The target was ribonuclease H from Mycena albidolilacea.

Target sequence: MGNGAGGIWTATKFAPPAGSANPQDVFAVRRVAAVKSVPFQRFCLRRRHANSPECAPAGLRTMCVFADGACINNGSTTVAPQAGCGFVFNRAQGGTVGFPLEKEGPDGLGHAHTSNRAELRAVIGALEFRSWWGERWERIVIVTDSTYVAGGATEWIRIWAGRKWVKSSGSKVQNQDLWELLSAKIGGYAEGGCEISFWSVPRKYNQEADGAATAAAAREGLQSYQKQTGILV

Starting nanobody, numbered sequentially along the chain: QVQLQESGGGLVQPGGSLRLSCAASGSTSSISAMGWYRQVPGKERELVATITSNGKTNFADSARGRFTISRGNAKNTVYLQMNNLKPEDTAVYYCWSFLRGYVDTDTWGQGTQVTVSS

Predicted starting complex, target first:
Amino acid sequence: MGNGAGGIWTATKFAPPAGSANPQDVFAVRRVAAVKSVPFQRFCLRRRHANSPECAPAGLRTMCVFADGACINNGSTTVAPQAGCGFVFNRAQGGTVGFPLEKEGPDGLGHAHTSNRAELRAVIGALEFRSWWGERWERIVIVTDSTYVAGGATEWIRIWAGRKWVKSSGSKVQNQDLWELLSAKIGGYAEGGCEISFWSVPRKYNQEADGAATAAAAREGLQSYQKQTGILV
Amino acid sequence: QVQLQESGGGLVQPGGSLRLSCAASGSTSSISAMGWYRQVPGKERELVATITSNGKTNFADSARGRFTISRGNAKNTVYLQMNNLKPEDTAVYYCWSFLRGYVDTDTWGQGTQVTVSS
Repeated sequence: MGNGAGGIWTATKFAPPAGSANPQDVFAVRRVAAVKSVPFQRFCLRRRHANSPECAPAGLRTMCVFADGACINNGSTTVAPQAGCGFVFNRAQGGTVGFPLEKEGPDGLGHAHTSNRAELRAVIGALEFRSWWGERWERIVIVTDSTYVAGGATEWIRIWAGRKWVKSSGSKVQNQDLWELLSAKIGGYAEGGCEISFWSVPRKYNQEADGAATAAAAREGLQSYQKQTGILV
Repeated sequence: QVQLQESGGGLVQPGGSLRLSCAASGSTSSISAMGWYRQVPGKERELVATITSNGKTNFADSARGRFTISRGNAKNTVYLQMNNLKPEDTAVYYCWSFLRGYVDTDTWGQGTQVTVSS
């Protein structure tokens, strides 16, 4: 019963080979066979790294997705904050997705727009976009410049759940609805034989996702939570 | 750390055109988007148009089709070309920049008055 969180799934941290900071040195765009014989491009772990001890567990069929969130007027009390989400899963047309943050979470309640909420929502959007294990990926590496999301998904969520989502100050942990949803997605992927890992990188290596998120923040979002889904991409 | 300098506001006849300019100076490498908001007294400041550093644009419905937004060659200047101006376009126009750092921040210009006389 350790952390008291029963059923809380956490992601792992991705350890890039040789301490590389640049995802382009670790992943390459490749055409891959996909469901229903339509070839897709993906960011695939480069073959020279596939059996490297540094990419443990070695031998996993691995892809990455870049994710980011942005919030214009973040923290303002005079101009309404407006957030957007972005993720990038290939270099082809349609391989970059941007969507505005919705007003209500999956719990049906209103949630303030913040950068942290958008960054978390972008990851969930990427994992909901396709069931990536259906393409036989055994590991998805989420590349993010958010230490909040990477730290939360790999470490802090267990602590938060164990404390029933209350900080030591007595205030609620923010974004509980999305954290619980992300944990459930990680669990669903694990049941499909696919591990979710996080790689926190400098923002300069996440520019396409950043651009998609920023552009989406300029658009007004829907009232309610809706999945982002992709077909034949 | 970013300063915004607006120019190009003024008085124009209905149906006329006006070009607003905004130059960013200072620590501009972190700017991921620039654009324009406007404000009529007694109302909230509203978005008019944005452009990201990679060239994606967005427009409020009231501006779409009449206004265009572009960047200068150095990418630290943004222009708003306003055509077919109407009295309801009368407002203070604020240049806006969005800076991505480890804390996302917004920076505003001082505003420039656009008046469309009837």

All structures and binding effects described here were predicted by computation rather than measured in a laboratory.

The first round made two edits to the binder, Thr50→Pro in CDR2 and Asp106→Arg in CDR3. Thr50 had rested against the target's Ala218, while Asp106 had lain against the target's Asn73 and hydrogen-bonded to its backbone. The variant scored below the starting design, which remained the baseline. No reliable binding pose emerged. Proline may have distorted the backbone, or arginine may have been too long to sit beside Asn73, but the effects could not be separated.

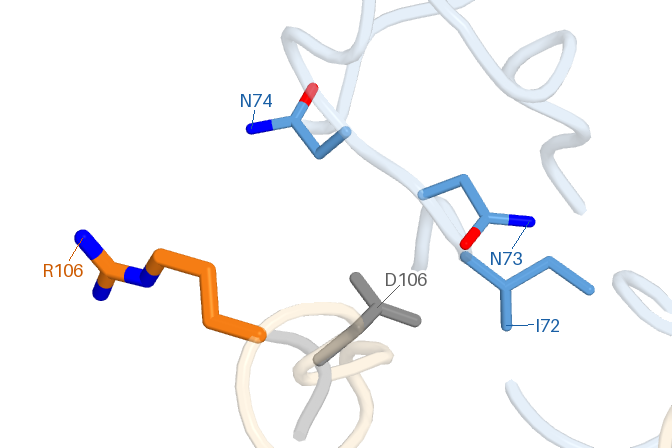
Asp106→Arg laid onto the earlier pose near target Ile72, Asn73 and Asn74, with the old side chain gray, the new one orange and target residues blue. These views use one predicted model apiece and draw its polar contacts as dashes; only those that persist from model to model count as bonds in the text.

Round two tried Asn54→Glu in CDR2, where the asparagine had only grazed Gly211 in a target helix. Predicted binding was reduced, and the edit was dropped. The variant could not be placed with confidence. One possible cause was the added negative charge, since that helix carried the acidic Glu208 and Asp210.

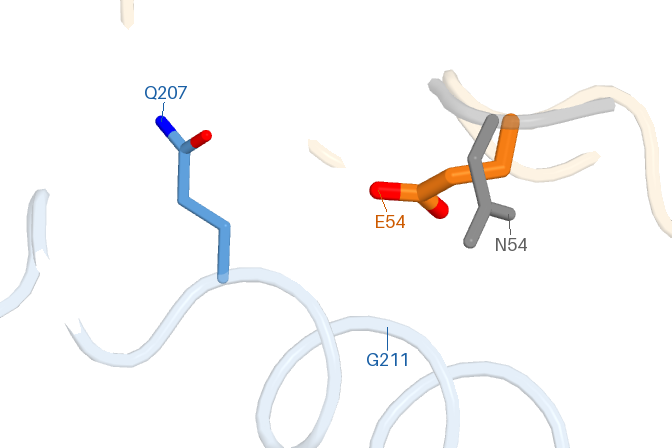
Asn54→Glu beside target Gln207 and Gly211.

Round three combined Arg100→Ile and Asp106→Tyr in CDR3. Arg100 had formed salt bridges with the target's Asp68, Glu119 and Asp210, hydrogen-bonded to the backbone of Gly69, and pressed against Ala70 and Arg203. Asp106 had engaged the target's Asn73. The pair scored below the baseline and was discarded. Its pose was uncertain. Isoleucine could not replace the salt bridges, a plausible cost, although the tyrosine may also have contributed.

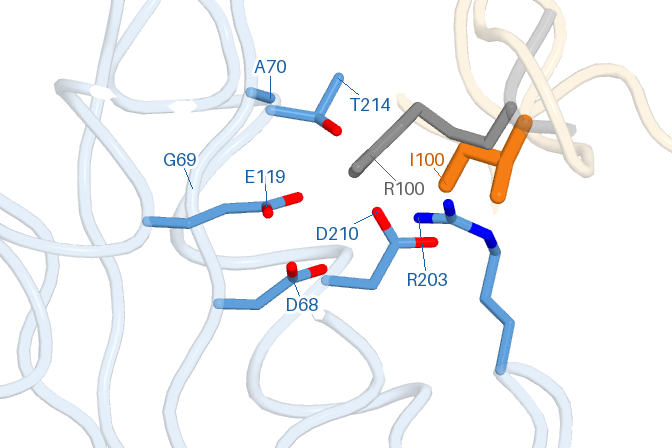
Arg100→Ile laid onto the earlier pose, among target residues including Asp68, Glu119, Arg203 and Asp210.

In round four, Ser30→Gly altered a CDR1 residue that had made no lasting contact with the target. Predicted binding was reduced, so serine stayed. No dependable pose was found, and the contacts did not explain the loss, though glycine might have made the loop too flexible.

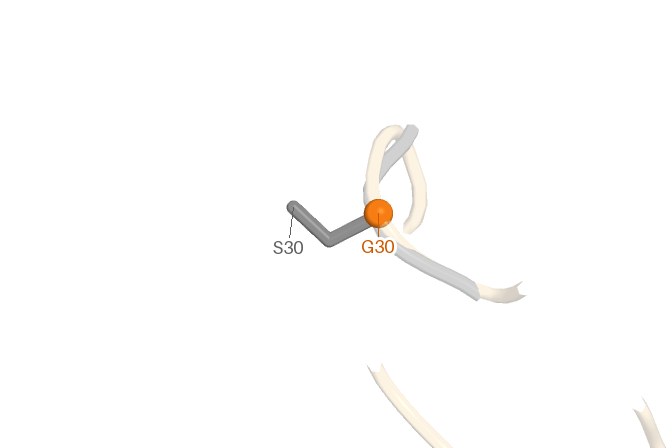
Ser30→Gly laid onto the earlier pose, with no target residue near enough to draw.

Round five made the single edit Asp106→Leu, replacing the binder residue that had hydrogen-bonded to the backbone of the target's Asn73. It scored below the baseline and was set aside. The binder again lacked a convincing placement. Because leucine resembles aspartate in shape but has a nonpolar side chain, the result suggested that this target loop favored a polar neighbor.

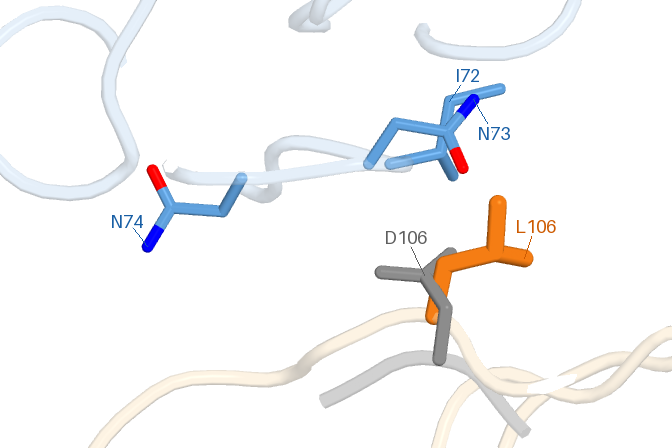
Asp106→Leu laid onto the earlier pose near target Ile72, Asn73 and Asn74.

Round six paired Lys56→Ile in CDR2 with Tyr102→Pro in CDR3. Lys56 had leaned on Ala215 in the target helix, whereas Tyr102 had no consistent partner on the target. Predicted binding was greatly improved, and both edits entered the baseline. Ile56 kept the contact with Ala215, and Pro102 still had no steady partner. Elsewhere, hydrogen bonds appeared between binder Ser32 and target Thr214, and between binder Asp104 and the backbone of target Cys71. Isoleucine plausibly suited the small nonpolar alanine better than a charged lysine did, and proline may have stiffened CDR3, but neither edit could be credited alone.

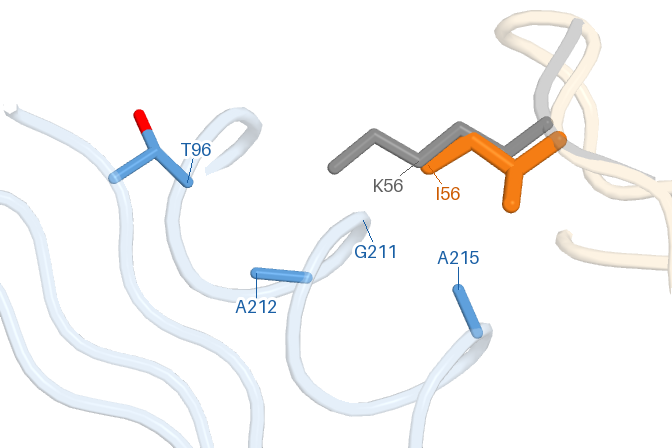
Lys56→Ile with target Thr96, Gly211, Ala212 and Ala215.

Round seven introduced Asn58→Thr in CDR2. The asparagine had touched the target's Ala218 and hydrogen-bonded to its backbone. The variant scored above the baseline and replaced it. Thr58 still lay against Ala218 but bonded to the backbone of Ala215 instead, and the binder's framework residue Leu47 regained a contact with Ala218 seen in the starting design. The compact threonine, offering both a hydroxyl and a methyl group, probably fitted this alanine-rich surface more closely.

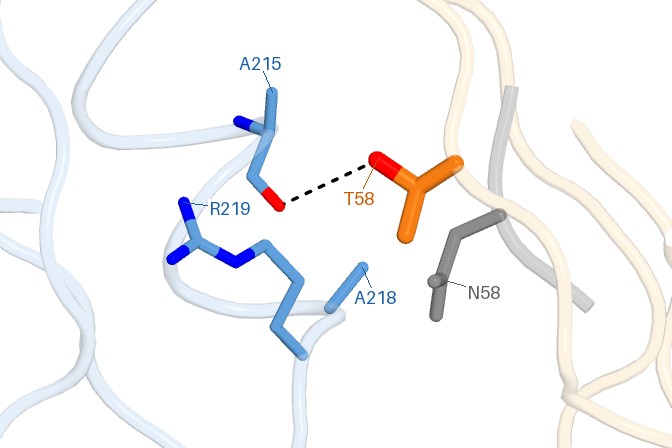
Asn58→Thr with target Ala215, Ala218 and Arg219.

Round eight tested Asp106→Asn in CDR3, where the aspartate had still been touching the target's Asn73 and bonding to its backbone. The design scored far above the baseline, and the edit was carried forward. Asn106 stayed against Asn73 without the backbone hydrogen bond, while the binder's Trp96 gained a hydrogen bond to Asn73. Read alongside the leucine result, this suggested that removing the charge helped provided the side chain stayed small and polar, perhaps because an amide costs less to bury than a carboxylate.

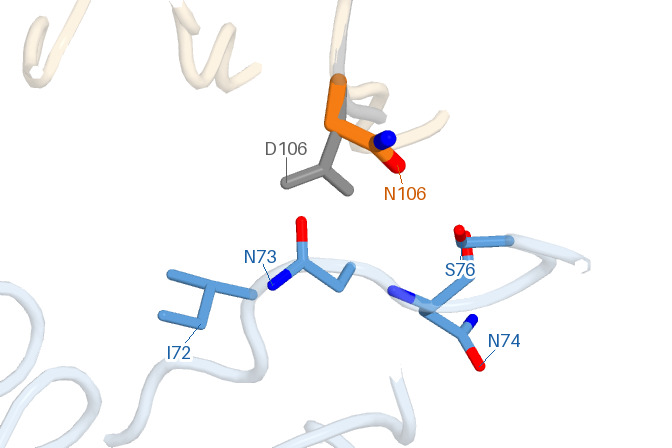
Asp106→Asn with target Ile72, Asn73, Asn74 and Ser76.

In round nine the edit was Arg100→Tyr. In the baseline, this CDR3 arginine had formed salt bridges with the target's Asp68 and Asp210, bonded to the Gly69 backbone, and lain against Ala70 and the like-charged Arg203. Predicted binding was sharply reduced, and arginine was retained. The binder adopted a different pose, with Tyr100 against the target's Arg219. A neutral ring could not pair with the acidic residues, so the original pose had probably lost an anchor.

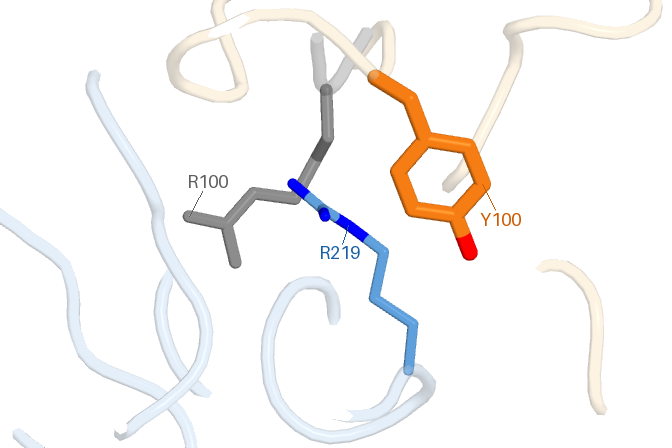
Arg100→Tyr near target Arg219, with the old binder laid onto the new pose.

Round ten tried Arg100→Asn, putting a short amide in place of the side chain that had reached the target's Asp68 and Asp210. This scored far below the baseline and was not kept. The pose changed here too, and Asn100 hydrogen-bonded to the target's Arg219. Polarity alone was apparently insufficient: the acidic site seemed to need arginine's reach and positive charge, despite the nearby Arg203.

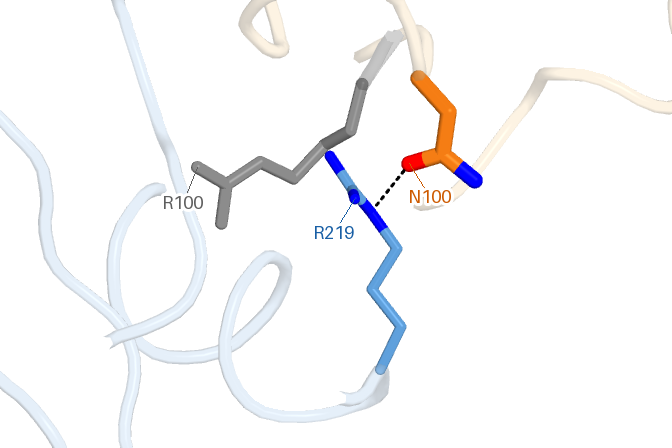
Arg100→Asn near target Arg219, with the old binder laid onto the new pose.

Round eleven made Asn54→Tyr in CDR2, where asparagine had brushed the target's Gln207, Glu208 and Gly211. Predicted binding was reduced, leaving the baseline as it was. Tyr54 made fuller contact with Gln207 and Gly211, so the contacts alone did not account for the decline. Since glutamate had also fared poorly, the position may have had little tolerance for larger side chains.

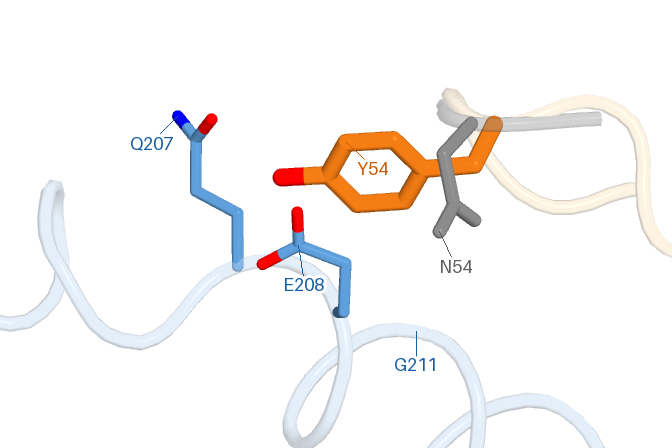
Asn54→Tyr with target Gln207, Glu208 and Gly211.

Round twelve applied Thr58→Asn, restoring the starting residue. Thr58 had hydrogen-bonded to the backbone of the target's Ala215 and rested against Ala218 and Arg219. The reversion scored below the baseline, so threonine remained. Asn58 held only the contact with Ala218, which supported the inference that threonine fitted the end of this helix better.

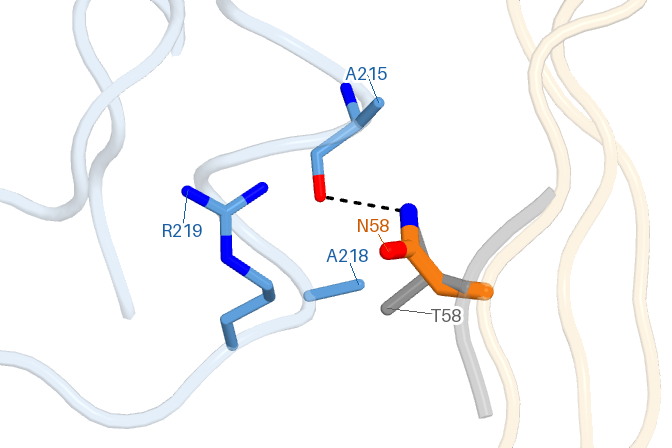
Thr58→Asn with target Ala215, Ala218 and Arg219.

In round thirteen, Ile56→Asp replaced the CDR2 side chain that had covered the target's Gly211 and Ala215. A large reduction in predicted binding followed, and the edit was rejected. Asp56 scarcely reached either residue. The likely costs were lost nonpolar packing and a charge facing a surface with nothing to balance it.

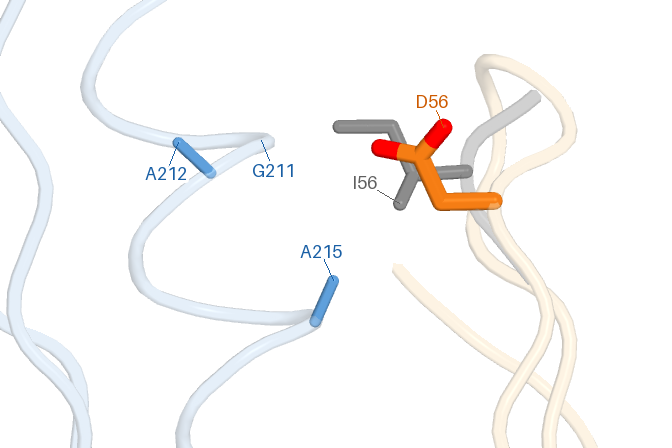
Ile56→Asp with target Gly211, Ala212 and Ala215.

Round fourteen combined Ala33→Pro in CDR1 with Phe98→Leu in CDR3. Ala33 had lightly touched the target's Thr214, while Phe98 had spanned from Ala70, Cys71 and Ile72 on a target strand to Thr214 on the helix. The variant scored far below the baseline, and neither edit was adopted. No trustworthy pose was obtained. Strain from proline, loss of the aromatic ring, or both could have been responsible.

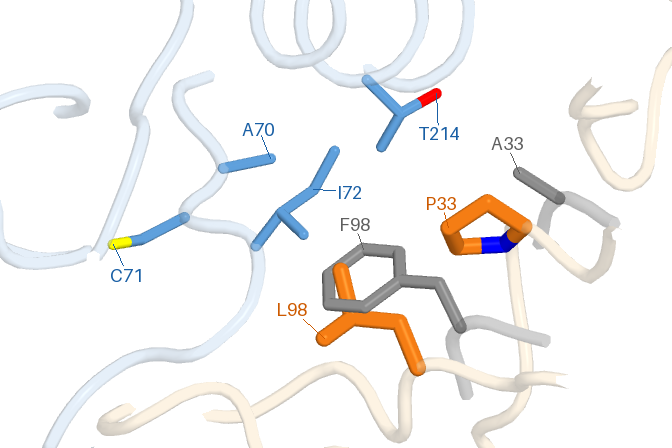
Phe98→Leu and Ala33→Pro with target Ala70, Cys71, Ile72 and Thr214.

Round fifteen made Phe98→Leu by itself, exchanging the ring that had bridged the target's strand and helix. Predicted binding was reduced, and phenylalanine stayed. Leu98 reached Ile72 and Thr214 but no longer Ala70 or Cys71, and binder Thr58 lost its contact with target Arg219. Leucine was probably too small to fill the site. The loss was milder than with the paired edits, implying that Pro33 had added a cost of its own.

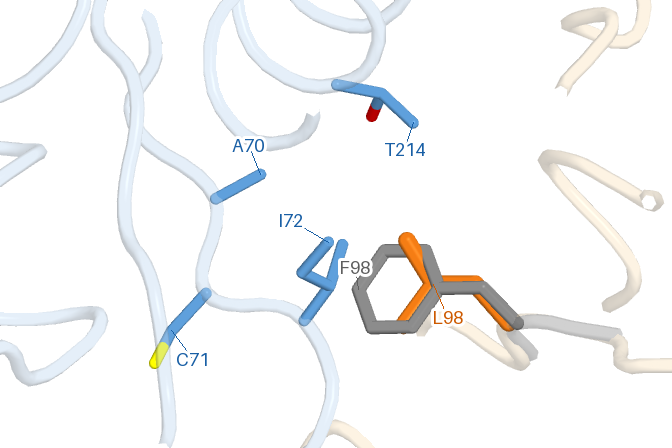
Phe98→Leu with target Ala70, Cys71, Ile72 and Thr214.

Round sixteen tested Thr52→Ser in CDR2, where threonine had sat against the target's Thr214 and Ala215. It scored below the baseline and was dropped. Ser52 touched the target's Gly211 instead, and neighboring binder residues rearranged: Ser32 hydrogen-bonded to Thr214, Asn54 settled against Gly211, and Ile56 moved from Gly211 to Ala212. These new contacts apparently did not repay the loss of the fit provided by threonine's methyl group.

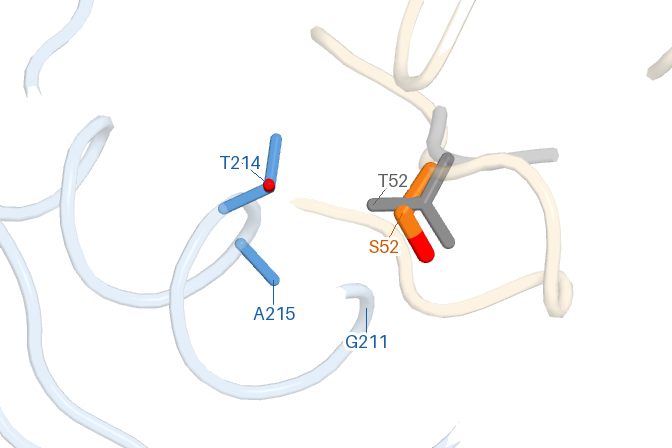
Thr52→Ser with target Gly211, Thr214 and Ala215.

The best design overall was the baseline set in round eight, which carried Lys56→Ile, Asn58→Thr, Tyr102→Pro and Asp106→Asn. It scored far above the starting nanobody, and its interface was predicted with confidence.

Final sequence: QVQLQESGGGLVQPGGSLRLSCAASGSTSSISAMGWYRQVPGKERELVATITSNGITTFADSARGRFTISRGNAKNTVYLQMNNLKPEDTAVYYCWSFLRGPVDTNTWGQGTQVTVSS

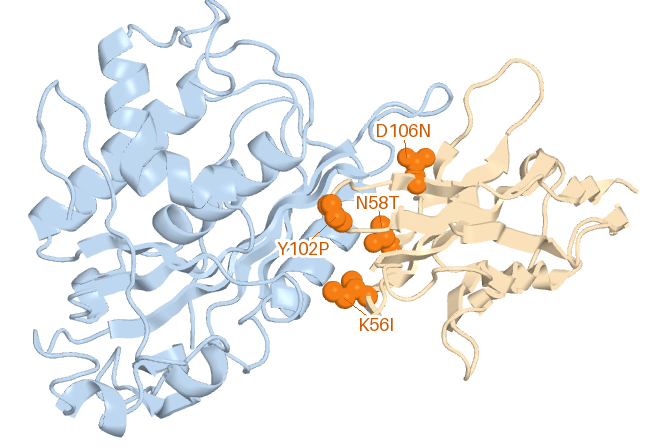
The whole final complex, with the target pale blue, the binder pale orange and the side chains that differ from the start as orange spheres.

The predictions favored a binder anchored through CDR3, with arginine at position 100 reaching the target's Asp68 and Asp210, and phenylalanine at 98 filling the space between strand and helix. Beside the target's Asn73, they preferred a small, neutral, polar residue at binder position 106, accompanied by hydrogen bonds from the binder's Trp96 and Tyr37. Along the target helix from Gly211 to Ala218, they favored compact, branched CDR2 side chains: threonine at 52 and 58, and nonpolar isoleucine at 56. Proline at 102 belonged to the favored design, though its separate value was untested. The predictions argued against replacing the binder's Arg100, shrinking residues 52 or 98, enlarging residue 54, or placing glycine at 30, aspartate at 56, or either aspartate or leucine at 106.